# Reading mutations at a nanobody interface with a YciI family protein

The target was a YciI family protein from Mucilaginibacter, possibly a single domain of it.

Target sequence: MTPVSAYKEPHHVMLVFEEKETVNPQHTCINERVNYYENLKNRGKVLLSGNFWNQAHDFIIVYVSSDTELEQIIDNDPAVRNNLLELVKAMPF

Starting nanobody, numbered sequentially along the chain: QVQLVESGGGLVRTGGSLRLSCAASGSSNLKYIFKWYRQAPGLQREWIATIGRRRLIFYASSVEGRFTGSRENEETVYLYLNNLEPEDTAVYYCEVTIIETDDSYWGQGTQVTVSS

Predicted starting complex, target first:
């Protein structure tokens, strides 16, 4: 029997990332990350992105159809893969 | 092939606490999402928590603040049930989903009974 779940239907999640203390701003993955989220935005999976008040935090609002899609988006983020940013909050809405 | 071992259920009094555990066994390179569900007699199975990787933990509103999920490692998660009430009486199920394949597996469930 398929249980009733909060994630049965497509939903929005705000992801908040924080720079790790050892982050070098000259790291080469910045362009790769921009391209990554631009491709997701073109596929309707990213609705909005930005920074919090010139801080080392940024956010990305994603539109996902499943928990596995959410995990894949996070896992494949170049800054996450290169250990430059840390996910500190995920807020479904 | 993934096997799940659930444990930790039992009988407790109103206001009591329990810790449920769920451990997945399979290939060592698998990445998992764990979910907790419960099913009270005569009701449909209800999602109560998702325990993802990187501390992605979400709760149903009915249990938020009272239940706490945690992840020991890639293969083992816990659900701490606090301030239990008789309405929390149910069979609690763990589901694991392999991220790469979207294949899901279920445990047999563990009974939680809360007496007044």
């Amino acid at each position: 029997m398929t249980p009733v779940s909060a994630y049965k239907e497509p939903h929005h999640v705000m992801l908040v990332f924080e720079e790790k203390e050892t982050v070098n701003p000259q790291h080469t993955c910045i362009n790769e990350r921009v391209n990554y989220y631009e491709n997701l935005k073109n596929r309707g999976k990213v609705l909005l992105s930005g920074n919090f008040w010139n801080q080392a935090h940024d956010f990305i609002i994603v539109y996902v159809s499943s928990d596995t899609e959410l995990e894949q988006i996070i896992d494949n983020d170049p800054a996450v893969r290169n250990n430059l940013l840390e996910l500190v909050k995920a807020m479904p809405f | 092939q993934v096997q799940l071992v659930e444990s930790g259920g039992g009988l407790v009094r109103t206001g009591g606490s329990l810790r449920l555990s769920c451990a997945a066994s399979g290939s060592s390179n698998l990445k998992y999402i764990f979910k907790w569900y419960r099913q009270a007699p005569g009701l449909q199975r209800e999602w109560i928590a998702t325990i993802g990787r990187r501390r992605l933990i979400f709760y149903a509103s009915s249990v938020e603040g009272r239940f706490t999920g945690s992840r020991e490692n890639e293969e083992t998660v816990y659900l701490y049930l606090n301030n239990l009430e008789p309405e929390d009486t149910a069979v609690y199920y763990c589901e694991v989903t392999i991220i790469e394949t979207d294949d899901s597996y279920w445990g047999q469930g563990t009974q939680v009974t809360v007496s007044s």

All structures and binding effects described here were predicted by computation, and none was measured in a laboratory.

## Candidate 1

What Ile33→Val, Arg54→Pro and Leu56→Ile produced was tighter predicted binding, and this became the parent sequence. The binder shifted on the target. In CDR1, Val33 kept only target Glu71. In CDR2, Pro54 gave up a salt bridge to target Asp75, while Ile56 settled against target Leu70 and Leu87. Binder Lys35 and Thr50 gained polar contacts with target Glu9 and Asp67, respectively. No single mutation could be credited.

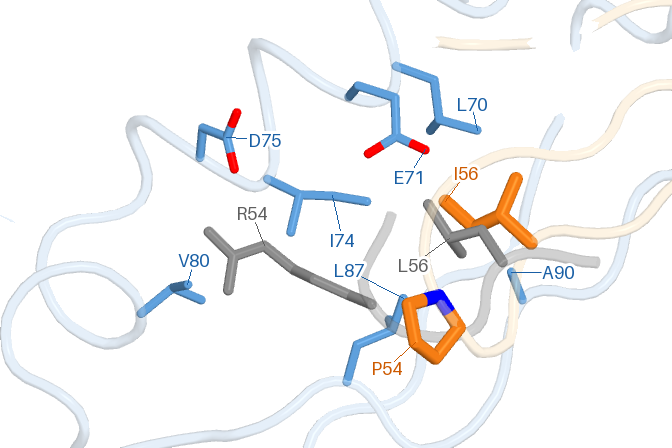
Leu56→Ile and Arg54→Pro near target Leu70, Asp75 and Leu87, with old side chains gray, new ones orange and target residues blue. These views use one predicted model apiece and draw its polar contacts as dashes; the text counts only contacts that most of the models share.

## Candidate 2

Upon Val33→Ile, Phe58→Val and Asp102→Asn, the complex was predicted to form far less readily, and the parent stayed. The variant could not be placed reliably. In the parent, CDR2's Phe58 had covered a nonpolar patch of target Pro10, Val13, Leu70, Ala90 and Pro92, which valine was probably too small to span.

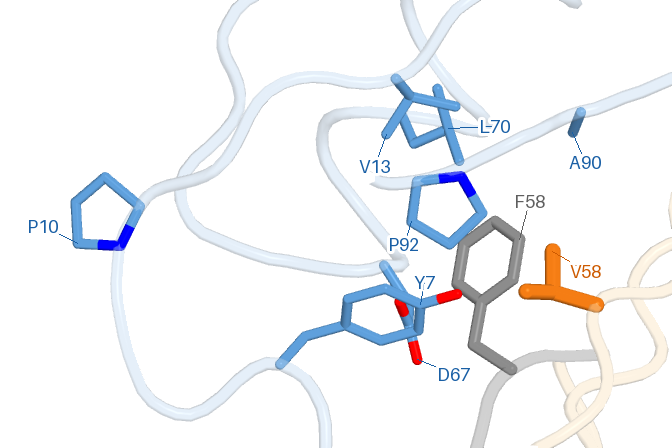
Phe58→Val beside target Val13, Leu70, Ala90 and Pro92.

## Candidate 3

For Arg53→Trp with Phe58→Val, predicted binding moved sharply downward, so neither was kept. Again no dependable binding arrangement emerged. CDR2's Arg53 had formed salt bridges with Glu71 and Asp75 on a target helix. Uncharged tryptophan could not supply those, though the loss of the ring at 58 may also have mattered.

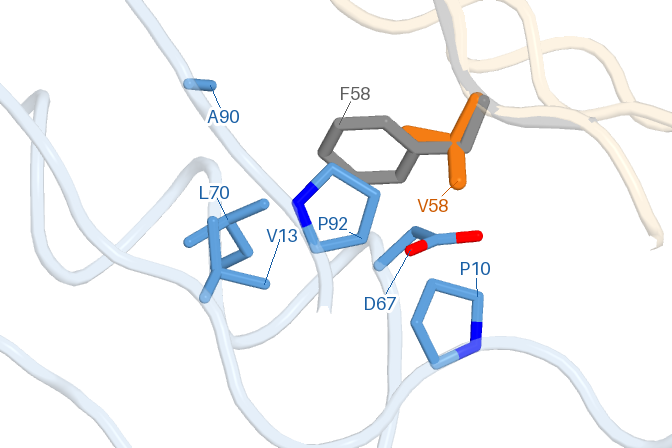
Phe58→Val, laid onto the parent's pose, near target Val13, Leu70 and Pro92.

## Candidate 4

Versus the parent, the variant with Arg55→Tyr, Ile99→Leu and Glu100→Arg was predicted to be a much weaker binder and was dropped. Its position on the target was uncertain. Binder Arg55 had lain along the target strand at Leu87 and Val88. In CDR3, Ile99 had rested against target Glu71 and made a backbone hydrogen bond to Gln72, which Glu100 only grazed. The cause remained unresolved.

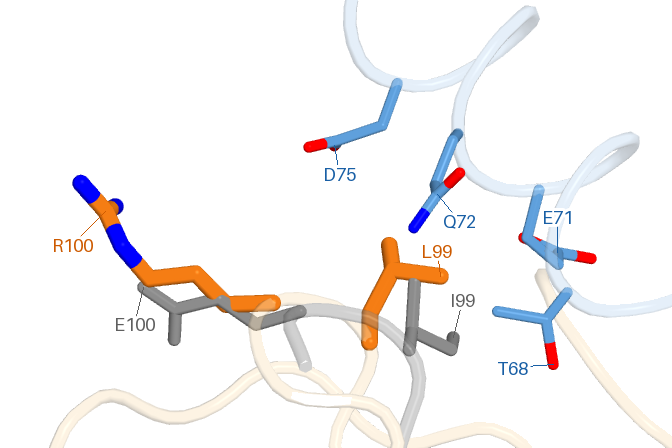
Ile99→Leu and Glu100→Arg near target Glu71 and Gln72.

## Candidate 5

Lys35→Leu, Ile56→Met and Phe58→Lys produced much weaker predicted binding, leaving the parent in place. No convincing complex was found. Leucine could not reproduce Lys35's salt bridge to target Glu9, and Lys58 would have brought a charge to the nonpolar patch around target Leu70. Either could plausibly have been costly.

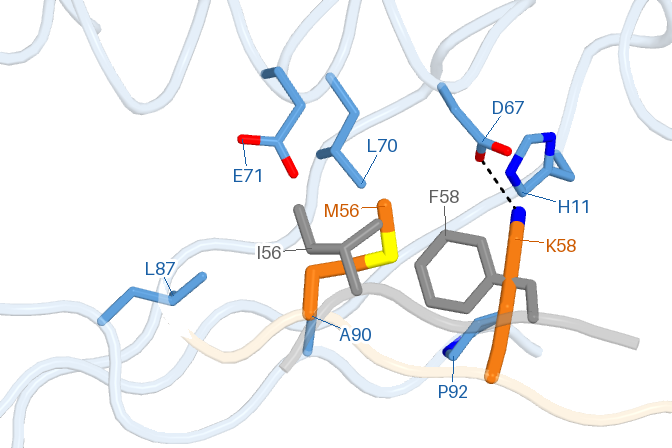
Ile56→Met and Phe58→Lys near target Leu70, Leu87 and Pro92.

## Candidate 6

Upon Arg55→Val, Phe58→Trp and Thr97→Asn, the complex was predicted to form more readily, and all three entered the parent sequence. Val55 lost a hydrogen bond to the backbone of target Val88 but still lay against that residue and Leu87. Trp58 covered target Val13, Leu70, Ala90 and Pro92, binder Ile56 gained target Ala90, and Asn97 kept threonine's contact with target Thr68. The larger ring may have filled the nonpolar patch better, although it was not tested alone.

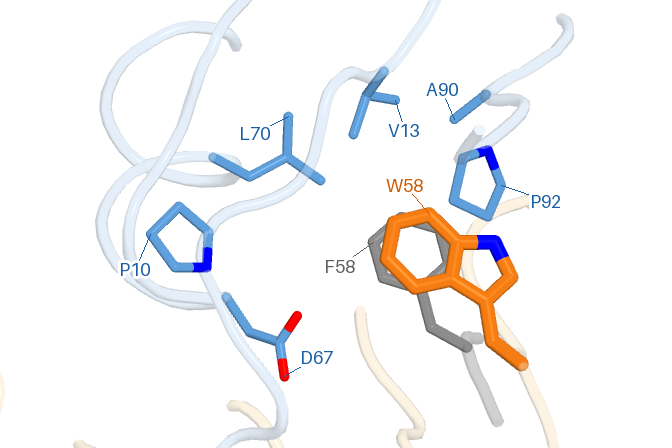
Phe58→Trp among target Val13, Leu70, Ala90 and Pro92.

## Candidate 7

For Lys31→Arg, Arg53→Asn and Glu100→Thr, the predicted direction of binding was downward, and the parent stood. Asn53 hydrogen-bonded to target Glu71 but lost arginine's salt bridges and its contact with target Ile74. Arg31 picked up salt bridges to target Glu71 and Asp75, while position 100 remained marginal. A charge supplied from CDR1 apparently did not fully replace the one at 53.

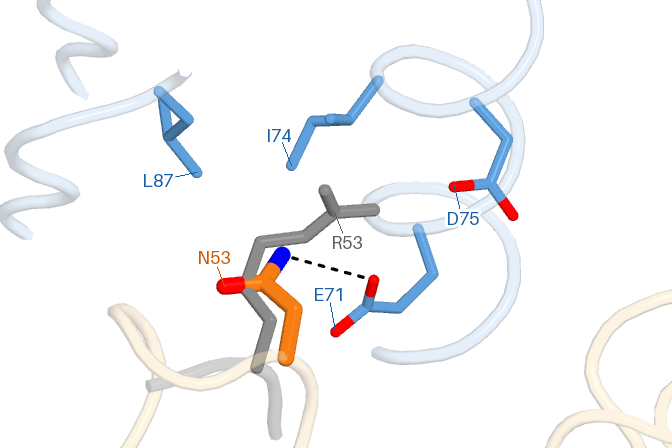
Arg53→Asn near target Glu71, Ile74 and Asp75.

## Candidate 8

Versus the parent, the Val33→Ile, Ile56→Thr and Asp102→Glu variant was probably the weaker binder and was set aside. Thr56 exchanged nonpolar contacts with target Leu70 and Ala90 for a hydrogen bond to Glu71. Ile33 added target Thr68, and CDR3's Glu102 moved its hydrogen bond from target Thr68 to Gln72. The new polar bonds may not have repaid the lost hydrophobic burial.

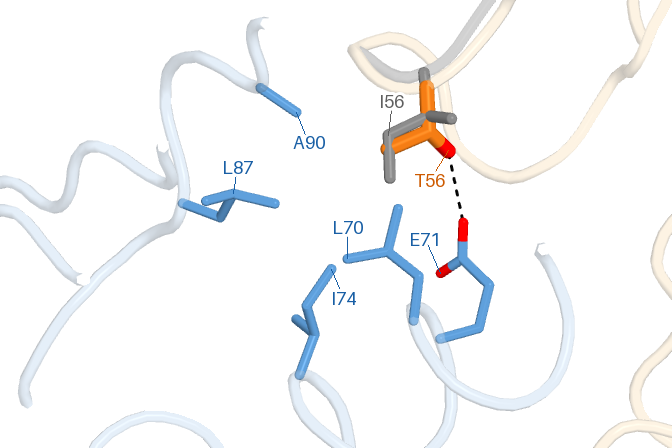
Ile56→Thr near target Leu70, Glu71 and Ala90.

## Candidate 9

What Ile56→Phe and Ile99→Met produced was far weaker predicted binding, and both were discarded. The model gave no trustworthy placement. The isoleucines had fitted against target Leu70 and Ala90 (position 56) and Glu71 (position 99). A rigid ring or a longer, flexible chain may have fitted those sites poorly.

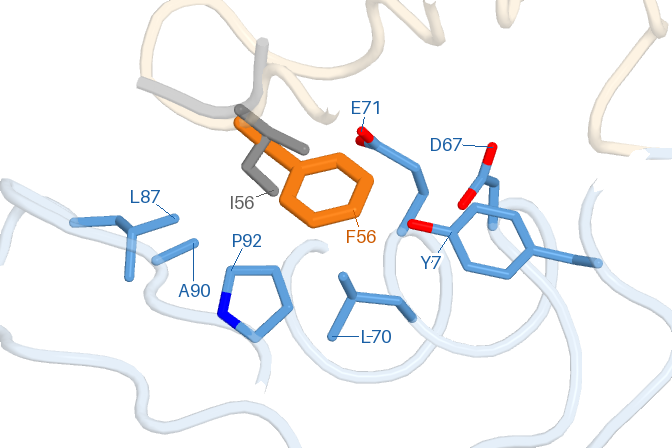
Ile56→Phe near target Leu70, Leu87 and Ala90.

## Candidate 10

Upon Thr50→Asn, Val55→Ile and Ile99→Leu, the modelled complex formed far less readily, so the parent remained. Asn50 still touched target Asp67 but lacked threonine's hydrogen bond. Ile55 added target Lys89, and Leu99 spread onto target Gln72 and Asp75, while binder Arg53 lost its salt bridge to Asp75. Leucine may have displaced that pairing: broader contact did not mean a better prediction.

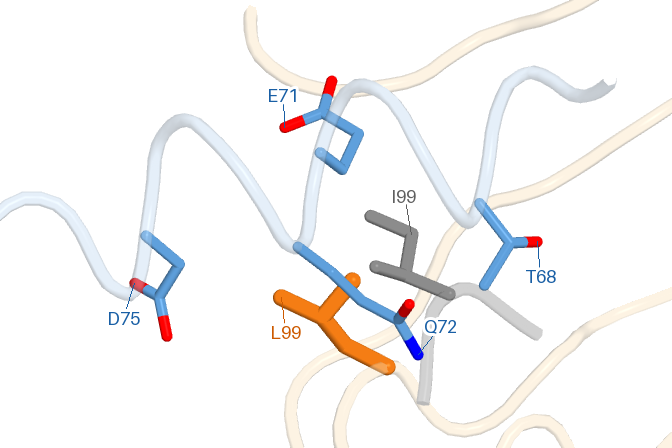
Ile99→Leu near target Glu71, Gln72 and Asp75.

## Candidate 11

For Lys35→Ser, Thr50→Asn and Ile99→Val, predicted binding went steeply downward, and none was retained. No reliable complex emerged. In the parent, Lys35 had formed a salt bridge, and Thr50 a hydrogen bond, with target Asp67. Changing both partners of that carboxylate may have hurt, as may shortening residue 99.

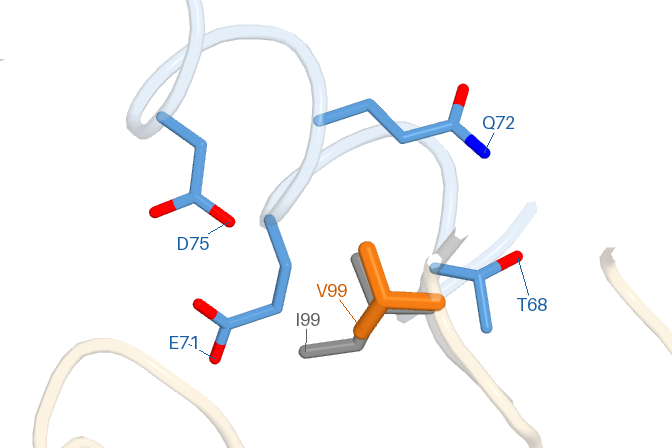
Ile99→Val, laid onto the parent's pose, near target Glu71 and Gln72.

## Candidate 12

Versus the parent, the Val33→His and Arg53→Tyr variant was expected to bind much more weakly and was rejected. Its orientation could not be established. Val33 had sat against target Asp67 and Glu71, and Arg53 had paired with target Glu71 and Asp75. Bulky rings without a dependable positive charge probably suited this acidic helix poorly.

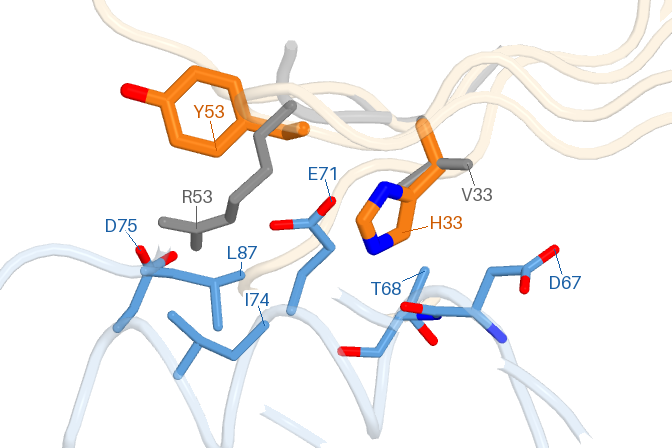
Arg53→Tyr and Val33→His, laid onto the parent's pose, near target Asp67, Glu71 and Asp75.

## Candidate 13

Lys31→His, Ile56→Leu and Asp102→Asn produced weaker predicted binding, and the parent was unchanged. His31 lost a faint contact with target Asp75. Leu56 kept target Leu70 but traded Ala90 for Glu71 and Leu87. Asn102 merely brushed target Thr68, losing aspartate's hydrogen bond. Even these conservative changes at 56 and 102 seemed to disturb the fit.

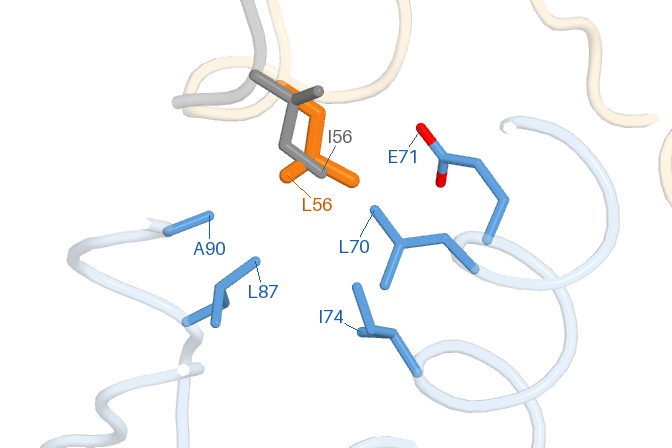
Ile56→Leu near target Leu70, Glu71, Leu87 and Ala90.

## Candidate 14

Upon Arg53→Ser, Ile56→Tyr and Ile99→Ala, the complex was predicted to form far less readily, and the parent was kept. The variant found no credible placement. Serine and alanine removed most of two side chains that had met target Glu71, while tyrosine may have crowded the site by target Leu70.

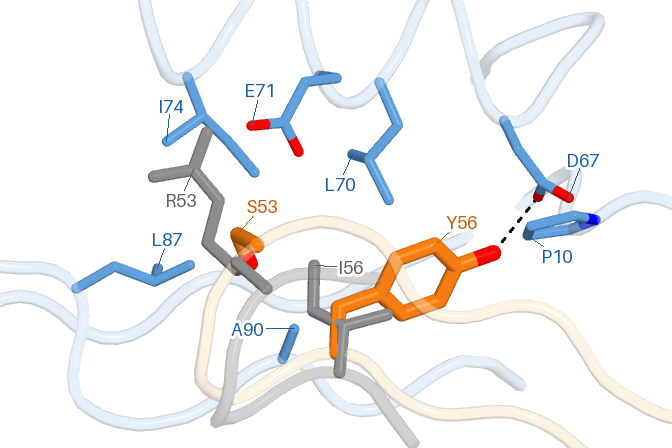
Ile56→Tyr and Arg53→Ser near target Leu70, Glu71 and Ile74.

## Candidate 15

For Pro54→Arg with Tyr59→His, the predicted direction of binding was upward, and this became the parent sequence. Pro54 had made no lasting contact. The restored arginine formed salt bridges with target Glu71 and Asp75 and lay against Ile74 and Leu87, although binder Arg53 gave up its Glu71 bridge and Ile74 contact. Neither residue at 59 steadily touched the target, so Arg54 was the likelier cause. Candidate 1 may therefore have improved despite its proline.

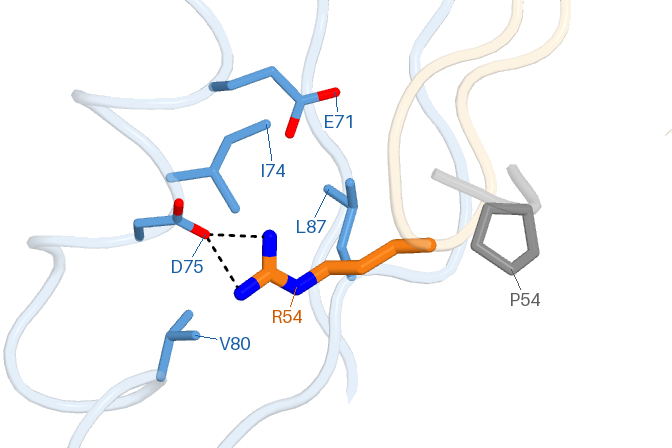
Pro54→Arg near target Glu71, Ile74, Asp75 and Leu87.

## Candidate 16

Versus the parent, the Lys35→Arg, Trp58→Phe and Ile99→Tyr variant was probably a much weaker binder and went no further. Arg35 kept the salt bridge to target Asp67 but approached the like-charged target Lys8. Phe58 lost target Val13 and Ala90, including tryptophan's hydrogen bond to the Ala90 backbone. Tyr99 gained a hydrogen bond to target Asp75, while binder Asp102 left target Thr68. Repulsion and poorer nonpolar coverage plausibly outweighed the gains.

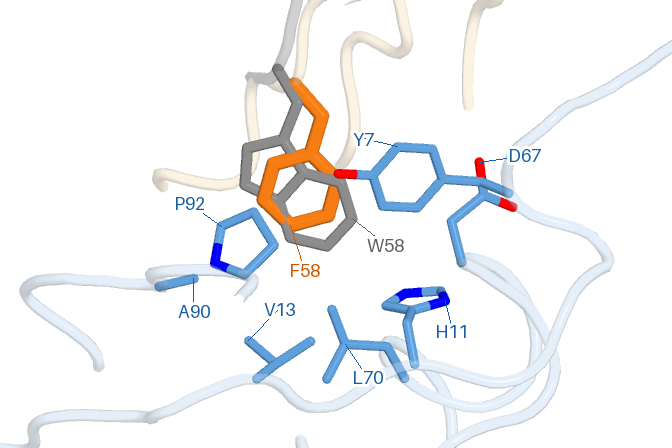
Trp58→Phe near target Val13, Leu70, Ala90 and Pro92.

## Candidate 17

What Gly52→Leu, Arg54→His and Ile56→Phe produced was far weaker predicted binding, and the parent stayed. The binder moved, with Leu52 reaching target Leu70 and binder Trp58 losing target Leu70 and Val13. Neither His54 nor Phe56 held a steady contact, so the salt bridges from 54 were gone. Added bulk in CDR2 may have pushed the loop out of place.

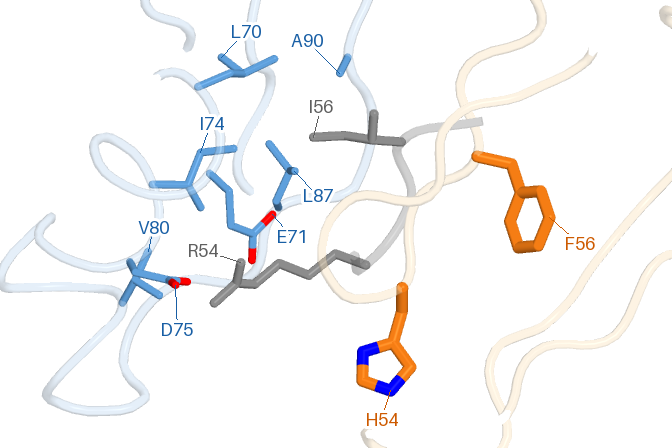
Arg54→His and Ile56→Phe near target Leu70, Glu71 and Asp75.

## What the predictions favored

Candidate 15 was the best design, with a confidently modelled interface and far better predicted binding than the start. It carried Ile33→Val, Arg55→Val, Leu56→Ile, Phe58→Trp, Tyr59→His and Thr97→Asn.

Final sequence: QVQLVESGGGLVRTGGSLRLSCAASGSSNLKYVFKWYRQAPGLQREWIATIGRRVIIWHASSVEGRFTGSRENEETVYLYLNNLEPEDTAVYYCEVNIIETDDSYWGQGTQVTVSS

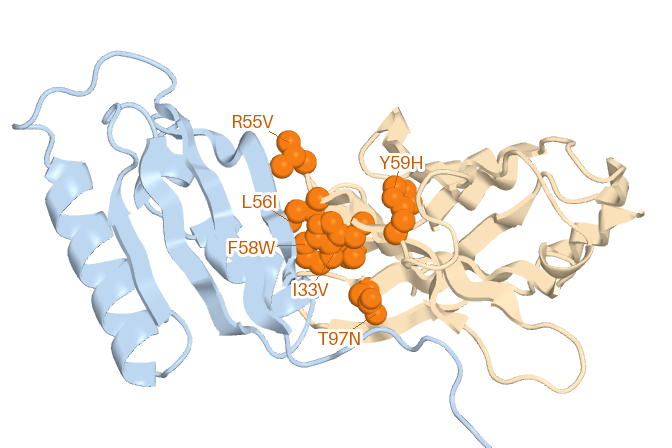
The final complex, with the target pale blue, the binder pale orange and side chains that differ from the start as orange spheres.

Since mutations always came in groups, each preference below is an inference. Against the target's acidic helix, the predictions favored arginines at binder positions 53 and 54 for Glu71 and Asp75, and lysine at 35 for Asp67. Compact Val33 and Ile99 rested against target Glu71, and Asp102 hydrogen-bonded to target Thr68.

On the neighboring nonpolar surface, they favored a large aromatic at binder position 58, preferably tryptophan, over target Val13, Leu70, Ala90 and Pro92. Beside it they favored the β-branched Ile56 against target Leu70 and Ala90, and Val55 along the target strand at Leu87 to Lys89.

The changes to avoid were removing the charge at 53, placing small or charged residues at 58, putting rings or polar residues at 56, and replacing Lys35 or Ile99, since every candidate that did so was predicted to bind less well than its parent.